# Nanobody vs. an ANTAR domain: what each interface mutation does

The target is an ANTAR domain-containing protein from an Actinomycetota bacterium; ANTAR domains are best known as RNA-binding modules in bacterial regulators. The sequence used here may be only one domain of it.

Target sequence: MKSTHDDPTLPEDHDEIKREELEALEREVDGLKTALGTRTLIGKAIGLIIEREGVNETEAFEMLKTMSQHTNVRLRDVAARLAQEAQPAGKQEPEAPPP

The site is mostly helical. Met63, Thr66, Met67, Thr71, Val78 and Leu82 offer a largely greasy surface, while Arg52, Glu53, Arg81 and Glu85 add charge.

The binder is a nanobody, numbered sequentially along the chain rather than by an antibody scheme.

Starting nanobody: QVQLQESGGGLVQAGDSLRLSCAASGRPFSYAPMGWFRQAPGKEREFVAGIYYSGRNTHYADFVKGRFTISRDNVKNTVYLQMNSLKPEDTAVYYCAAQLINLGLGREENYDYWGQGTQVTVSS

Backbone model:
């Protein structure tokens, strides 16, 4: 004899909606983390260019874009290469006293 | 599409001075760090000097400290190496090189374009 009650289909509708909302939020968070990571790399690259070239931030960003255009490499990947590349050892005359 | 042409090499005596030039043609050397390397017979090519585009930021190999000066004229797209107090040990083919990404100056692998070289010979 089969039960005529306790069909779980109604709870599944609510759980599925919550699951979809959770998945959408997770995608949004992942997208924001990626954007933050890219902005951080670009900022580091701009700072290195300012230090090496003695230019302002606007000029450094233009230089970064030019590097991307000339190499046909995405801006974030150029920035990552700049940020990860080891500085040459030795006494460069860029050591200003800290403020 | 980018071409570098060195000039100013030649035969000189120990103690003499010589100025090398490297003219860049093709598009573009805007913002490009530039460097000089040299290769003596039977030796590996080695870094001599490098310069960033708009700063006074330069780097010299230890063996040329105080004798050579790198400079550039960005209107003429030309980089120079002033070599003073030349020694027979400075005899080499000198190469000009350029970077496309603004990286460290002293690493050969960071340079994307190379000239054909100019011979410098220093006799006793």
């Amino acid at each position: 004899m089969k039960s005529t009650h306790d069909d779980p289909t109604l709870p599944e509708d609510h759980d599925e909606i919550k699951r979809e909302e959770l998945e959408a939020l997770e995608r949004e968070v992942d997208g924001l983390k990626t954007a933050l990571g890219t902005r951080t790399l670009i900022g580091k690259a701009i700072g290195l260019i300012i230090e090496r070239e003695g230019v302002n931030e606007t000029e450094a960003f233009e230089m970064l874009k030019t590097m991307s255009q000339h190499t046909n490499v995405r801006l974030r990947d150029v920035a990552a290469r700049l940020a990860q590349e080891a500085q040459p050892a030795g006494k460069q005359e860029p050591e200003a006293p800290p403020p | 599409q980018v071409q570098l042409q060195e000039s100013g090499g030649g035969l000189v005596q120990a103690g003499d001075s010589l100025r090398l030039s490297c003219a860049a043609s093709g598009r573009p050397f805007s913002y490009a760090p530039m460097g000089w390397f040299r290769q003596a017979p039977g030796k590996e090519r080695e870094f001599v000097a490098g310069i960033y585009y708009s700063g006074r930021n330069t780097h010299y190999a230890d063996f040329v400290k105080g004798r050579f000066t790198i400079s550039r004229d960005n209107v003429k797209n030309t980089v120079y190496l002033q070599m003073n107090s030349l020694k027979p040990e400075d005899t080499a083919v000198y190469y000009c090189a350029a970077q496309l990404i603004n990286l460290g100056l002293g690493r050969e692998e960071n340079y994307d374009y190379w000239g054909q070289g100019t011979q410098v010979t220093v006799s006793s």

Three of its loops matter: CDR1 brings Tyr31, CDR2 runs along Arg52 and Glu53, and CDR3 covers the greasy patch and reaches Glu85. Each variant below is built on the incumbent, the best design so far. Structures and outcomes alike are computed, not measured: plausible predictions that no experiment has checked.

## 1. T58I and N102H

Thr58, in CDR2, has no steady target contact. Asn102, in CDR3, packs on the target's Met67, hydrogen-bonds to Glu53 through its side chain and to Arg52 through its backbone.

The predicted effect is neutral, so the incumbent stays. Ile58 still touches nothing steadily. His102 keeps both hydrogen bonds and also packs on Glu53 and Met63. Histidine is polar too, which probably lets it stand in for asparagine.

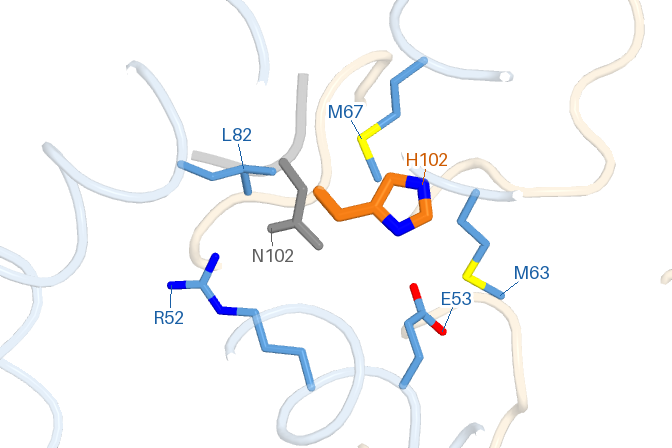
Close-up of N102H, with the old side chain in gray, the new one in orange and target residues in blue, including Arg52, Glu53 and Met67. Throughout, dashed lines are the polar contacts of just the one model drawn; a bond that most other predictions lack is treated as absent in the text.

## 2. L100Y

Leu100 sits in CDR3 and packs on the target's Thr71, next to Ile101, which packs there too.

This variant comes out behind in the prediction, and the incumbent stays. Tyr100 still packs on Thr71, but Ile101 no longer does. The bulkier ring may be crowding its neighbor.

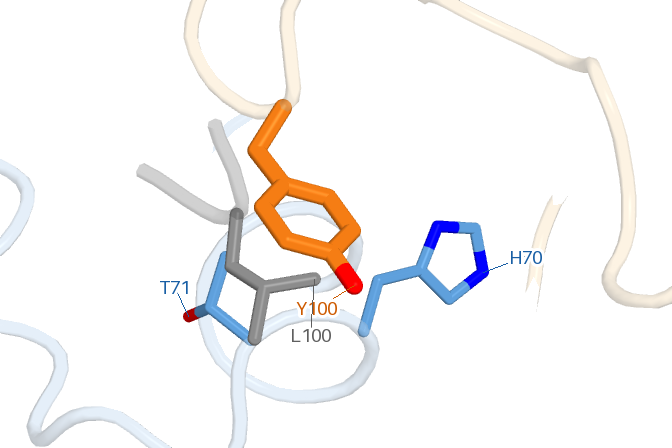
Close-up of L100Y, with the target's His70 and Thr71.

## 3. I101L and N102P

Both positions are in CDR3. Ile101 packs on the target's Thr71, Val78, Arg81 and Leu82; Asn102 has the Met67 packing and the hydrogen bonds to Arg52 and Glu53 described above.

The pair is predicted to impair binding, and the incumbent stays. Leu101 keeps only Val78 and Arg81. Pro102 holds the backbone bond to Arg52 and packs on Met67 and Leu82, but the bond to Glu53 is gone. The binder also shifts in the model. Proline's nonpolar side chain cannot replace that bond, a likely part of the loss, though the two mutations are not separated here.

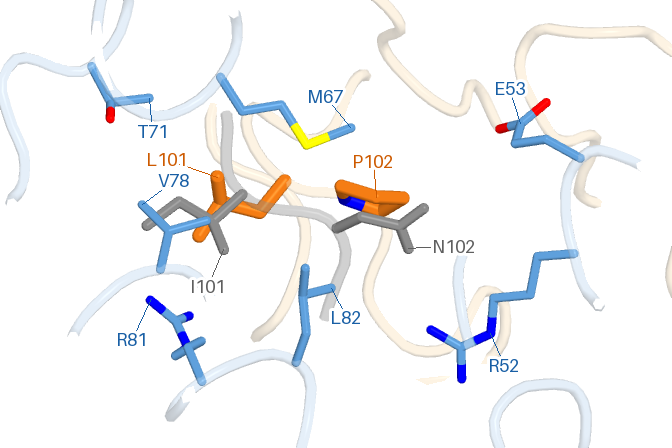
Close-up of I101L and N102P, with target residues including Arg52, Glu53, Val78 and Leu82.

## 4. N102P and R107K

Proline is at 102 again, now with a change at Arg107, a CDR3 residue that only grazes the target's Glu85.

The calculation disfavors this variant as well; the incumbent stays. Pro102 packs on Met67 and Leu82 but makes neither of asparagine's hydrogen bonds, Lys107 finds no steady contact, and the pose moves. The lost polar contacts at 102 are a plausible cause, but the lysine may contribute.

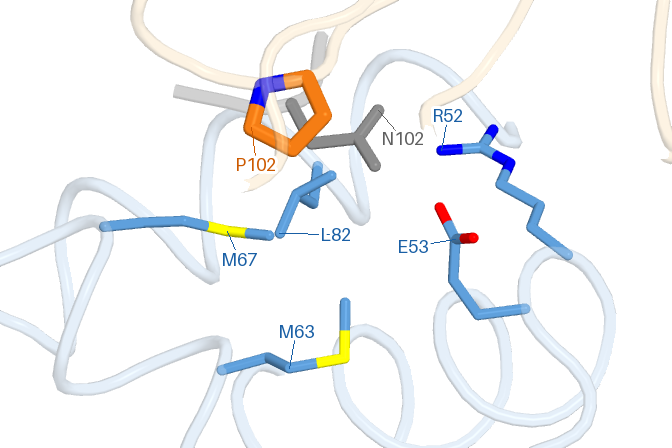
Close-up of N102P, with target residues including Arg52, Glu53, Met67 and Leu82.

## 5. S54R and H59I

Ser54, in CDR2, hydrogen-bonds to the target's Glu53 with its backbone, and its side chain bonds to that residue's backbone. His59, also in CDR2, just brushes Ala89.

By the model, this variant is about as likely to bind as the incumbent, which stays. Arg54 keeps its own backbone bond, packs on Val55 and forms a salt bridge with Glu59, while Asn57 gains a bond to the backbone of Glu51. Ile59 touches nothing steadily. The new charge pair may simply offset the serine side chain's lost bond.

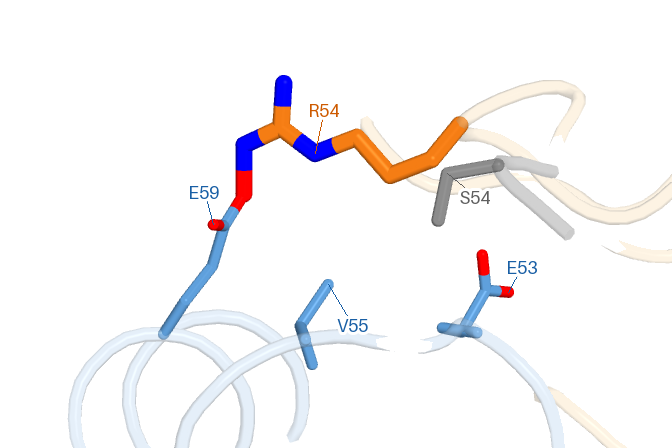
Close-up of S54R, with the target's Glu53, Val55 and Glu59.

## 6. Y52V and L105Y

Tyr52, in CDR2, packs on the target's Arg52 and Glu53. Leu105, in CDR3, has no steady contact.

The predicted effect is negative, and the incumbent stays. Val52 reaches only Glu53, and Tyr105 adds nothing steady. Elsewhere, Asn102 trades Met67 for Arg52, Gly104 loses its backbone bond to Glu85, and Arg56 gains one to the backbone of Gly54. Valine is smaller and has no ring, so it probably covers less of the target, though L105Y could also play a part.

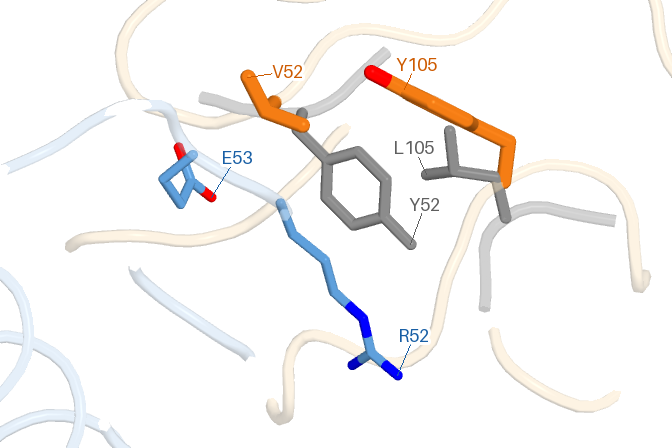
Close-up of Y52V and L105Y, with the target's Arg52 and Glu53.

## 7. G55Y

Gly55, in CDR2, makes no steady contact, so this mutation puts a large aromatic side chain where there was none.

The calculation sees no real difference, and the incumbent stays. Tyr55 packs on the target's Gly54 and shares a backbone-to-backbone hydrogen bond with Glu53. Those contacts look useful, and nothing in them explains the lack of benefit.

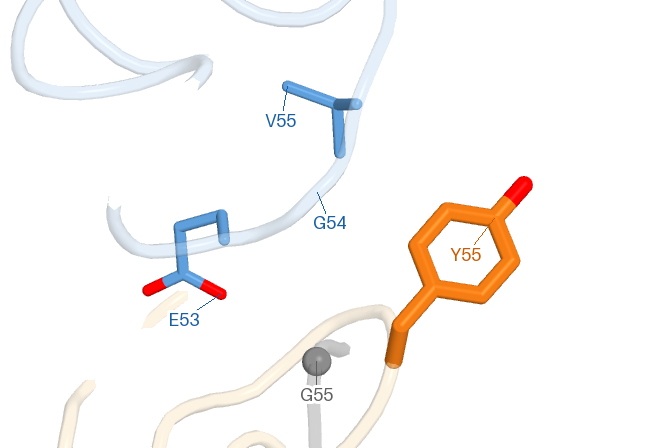
Close-up of G55Y, with the target's Glu53, Gly54 and Val55.

## 8. L103E

Leu103, in CDR3, packs on the target's Arg81, Leu82 and Glu85. Glutamate could pair with the first but has the same charge as the last.

This variant is less likely to bind, by the model, so the incumbent stays. Glu103 does form a salt bridge with Arg81, but it sits close to Glu85, and the pose shifts. Repulsion from Glu85 and the loss of greasy packing probably outweigh the new pair.

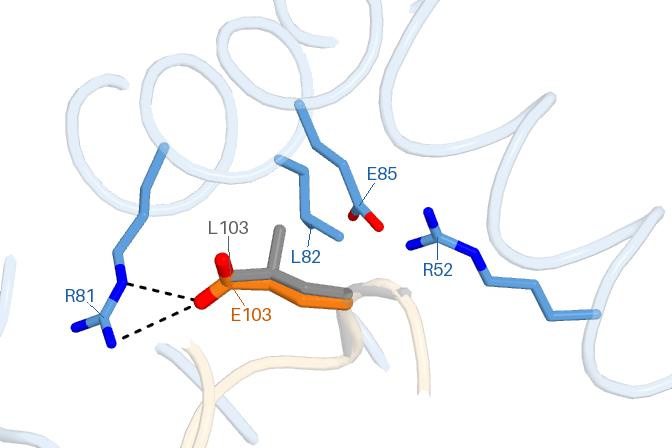
Close-up of L103E, with the old binder laid onto the new pose and target residues including Arg81, Leu82 and Glu85.

## 9. Y52T and I101V

This variant trims two contact residues at once: Tyr52, on the target's Arg52 and Glu53, and Ile101, on Thr71, Val78, Arg81 and Leu82.

It falls far behind in the prediction, and the incumbent stays. The model settles on no reliable placement, so there are no new contacts to interpret. Both replacements are smaller, which suggests too little packing remains, but the blame cannot be divided.

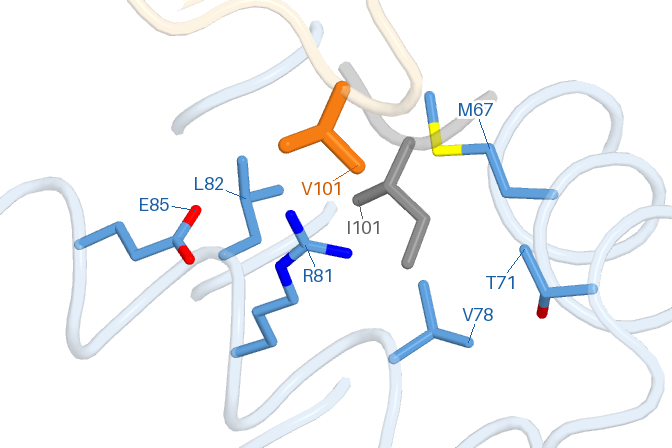
Close-up of I101V, with target residues including Thr71, Val78, Arg81 and Leu82.

## 10. L103I

Leu103 is tested again, this time with an isomer of equal size and similar greasiness but a different branching pattern.

The calculation disfavors the swap, and the incumbent stays. Ile103 packs on the target's Leu82 and Glu85 but not Arg81, Gly104 loses its backbone bond to Glu85, and the pose shifts. Side-chain shape, not just greasiness, seems to matter here.

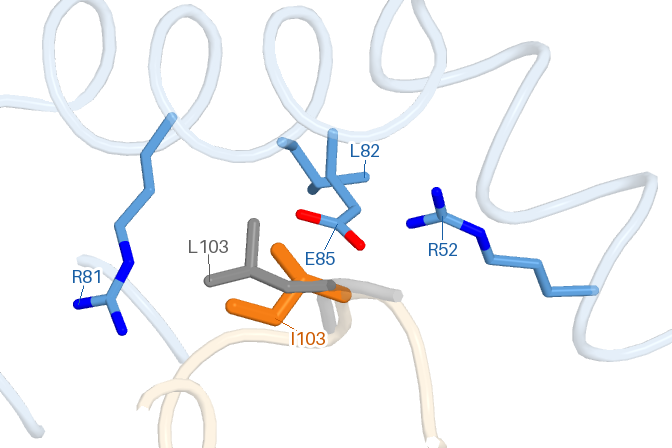
Close-up of L103I, with the target's Arg52, Arg81, Leu82 and Glu85.

## 11. H59K

His59 returns alone, exchanging its faint touch on the target's Ala89 for a long, positively charged side chain.

No meaningful change is predicted, and the incumbent stays. Lys59 forms a salt bridge with Glu93, and Ser54 now packs on Glu53. Charged groups must shed water to pair, which may cancel much of the gain.

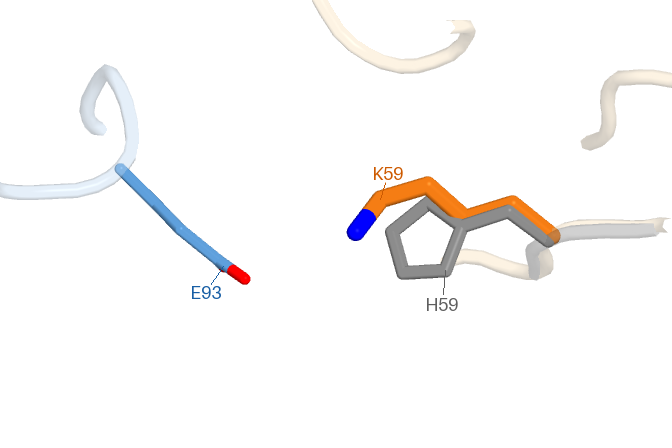
Close-up of H59K, with the old binder laid onto the new pose and the target's Glu93.

## 12. Y31L and L103Y

Tyr31, in CDR1, packs on the target's Met63 and Thr66. Leu103 keeps its place over Arg81, Leu82 and Glu85.

Together the mutations are predicted to impair binding, and the incumbent stays. Leu31 makes the same contacts as the tyrosine. Tyr103 moves to Leu48, Arg52, Glu53, Met67 and Leu82, with a hydrogen bond to Glu53, while Asn102 loses its bonds to Arg52 and Glu53. The larger Tyr103 probably displaces Asn102, though Y31L is not cleared.

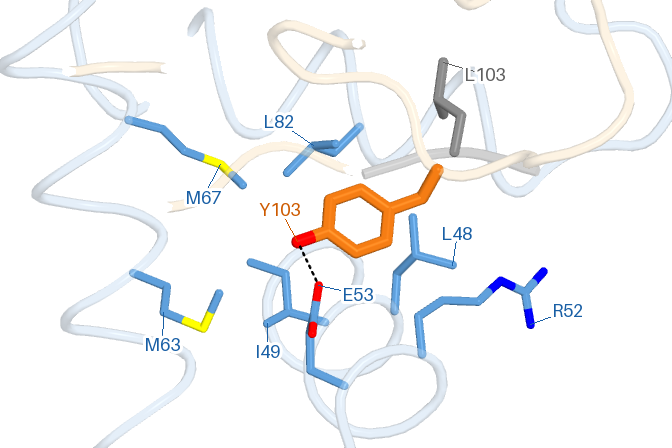
Close-up of L103Y, with the old binder laid onto the new pose and target residues including Arg52, Glu53, Met67 and Leu82.

## 13. G104I

Gly104, in CDR3, has no side chain to offer; its backbone hydrogen-bonds to the target's Glu85.

This variant comes out ahead in the prediction and becomes the incumbent, so Ile104 is carried forward. The backbone bond survives, and the new side chain packs on Glu85. The likely benefit is extra contact area at no cost to the existing bond.

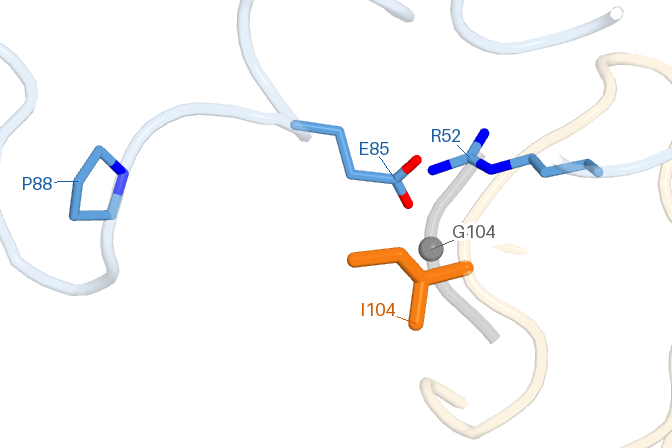
Close-up of G104I, with the target's Arg52, Glu85 and Pro88.

## 14. L103A

With Ile104 in place, Leu103 still packs on the target's Arg81, Leu82 and Glu85. Alanine cuts that side chain to a stub.

The calculation strongly disfavors it, and the incumbent stays. Ala103 merely skims Arg52, Leu82 and Glu85. The simplest inference is that it is too small to fill leucine's place.

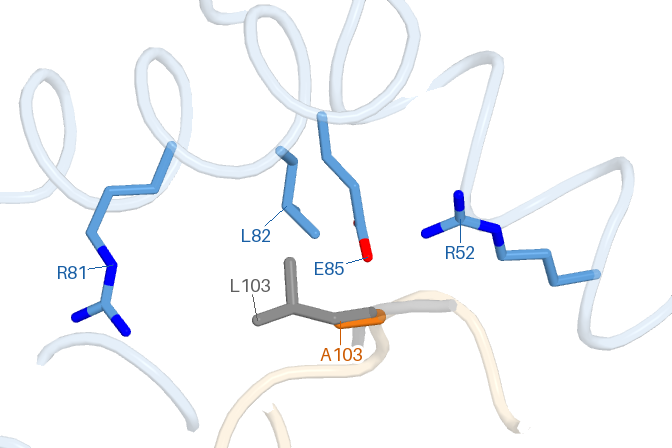
Close-up of L103A, with the target's Arg52, Arg81, Leu82 and Glu85.

## 15. S54T

In the current incumbent, Ser54 packs on the target's Glu53 and hydrogen-bonds to it through both backbone and side chain. Threonine keeps the hydroxyl and adds a methyl group.

The mutation is predicted to improve binding, so Thr54 joins Ile104 in the new incumbent. It retains every serine contact, and Asn57 gains a bond to the backbone of Glu51. The added methyl may help by giving slightly more packing.

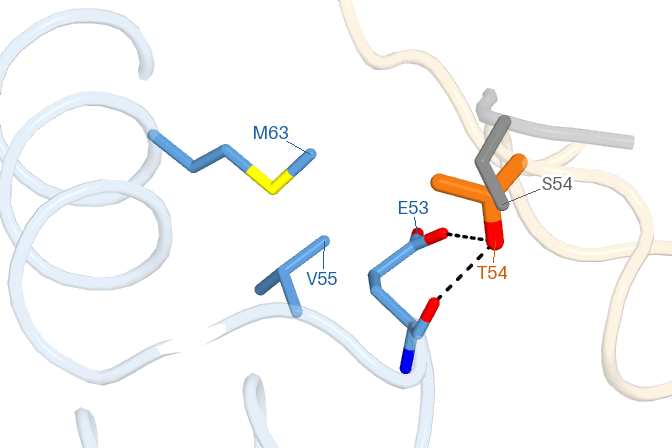
Close-up of S54T, with the target's Glu53, Val55 and Met63.

## 16. N102L

Asn102 now packs on the target's Ile49 and Met67, with its backbone bonded to Arg52 and its side chain to Glu53. Leucine tests greasiness alone at this position.

This variant is less likely to bind, by the model, and the incumbent stays. Leu102 packs on Ile49, Arg52, Glu53 and Met67 and keeps the backbone bond, but a nonpolar side chain cannot hydrogen-bond to Glu53. That loss probably outweighs the wider packing.

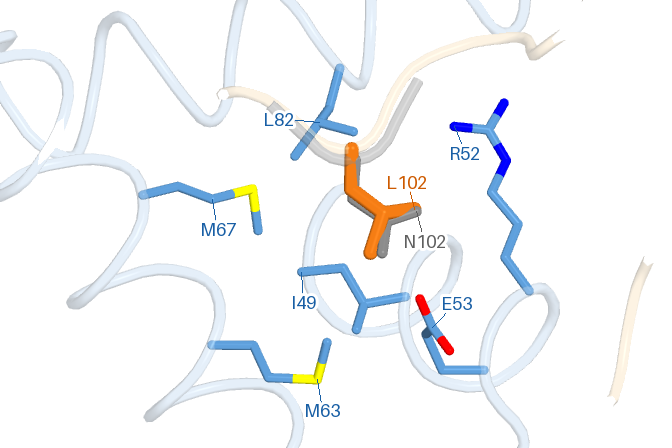
Close-up of N102L, with target residues including Ile49, Arg52, Glu53 and Met67.

## 17. R56F and I101L

Arg56, in CDR2, packs on the target's Gly54 and hydrogen-bonds to its backbone. Ile101 currently packs on Thr71, Val78 and Leu82.

The predicted effect is positive, and both mutations enter the incumbent. Phe56 packs on Glu53 and Gly54; Leu101 packs on Met67, Val78, Arg81 and Leu82. Arg107 also gains a salt bridge with Glu85. Broader nonpolar packing is a reasonable explanation, but the pair does not show which mutation matters more.

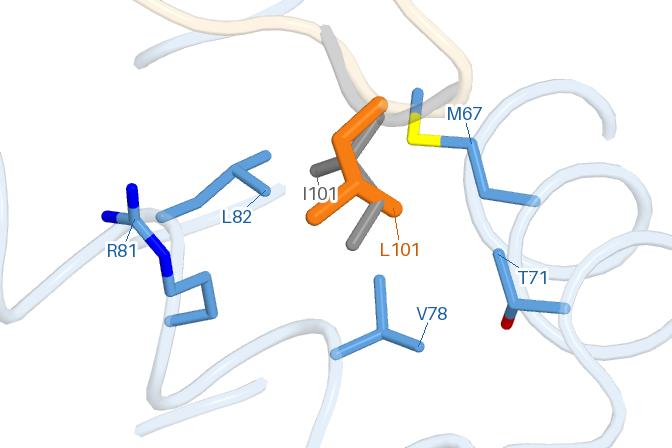
Close-up of I101L, with target residues including Met67, Val78, Arg81 and Leu82.

## The overall best

The last incumbent is the best overall, carrying S54T, R56F, I101L and G104I. The calculation favors it by a wide margin over the starting nanobody, with a confidently predicted interface.

Final nanobody: QVQLQESGGGLVQAGDSLRLSCAASGRPFSYAPMGWFRQAPGKEREFVAGIYYTGFNTHYADFVKGRFTISRDNVKNTVYLQMNSLKPEDTAVYYCAAQLLNLILGREENYDYWGQGTQVTVSS

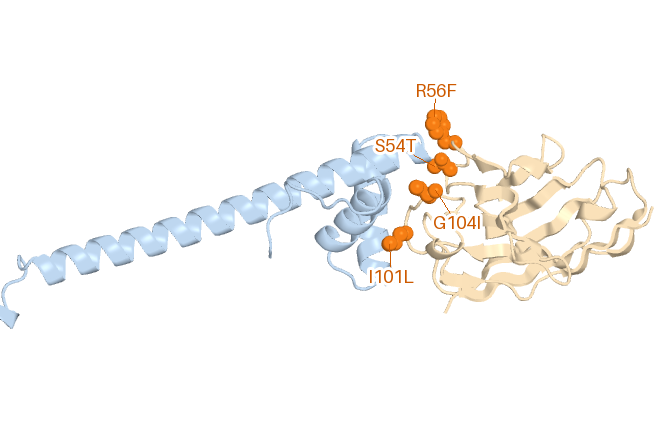
The whole final complex, with the target in pale blue, the binder in pale orange and the side chains that differ from the start as orange spheres.

## What this target wants from a binder

The predictions favor a greasy CDR3 center framed by well-placed polar contacts. Position 103 is the clearest case: leucine over Arg81, Leu82 and Glu85 beats alanine, isoleucine and glutamate, and tyrosine also fails in a paired variant. Avoid shrinking it or adding negative charge near Glu85. Leucine is also preferred to tyrosine at 100.

Position 102 wants a polar side chain that can bond to Glu53. Asparagine suits it and histidine seems tolerated, while leucine loses out, as does proline in both of its pairings. At 104, isoleucine improves on glycine.

Position 101 calls for a sizable greasy residue, but leucine's merit depends on its company: it appears in one losing pair and one winning pair. In CDR2, threonine is favored at 54, and phenylalanine at 56 looks promising, though untested alone. Tyr52 is best kept, since both variants that shrink it do worse, each alongside another mutation.

Finally, new contacts alone are a poor guide. Tyr55 and Lys59 both gain them without any predicted benefit, so the model rewards preserving the CDR3 core over adding contacts around it.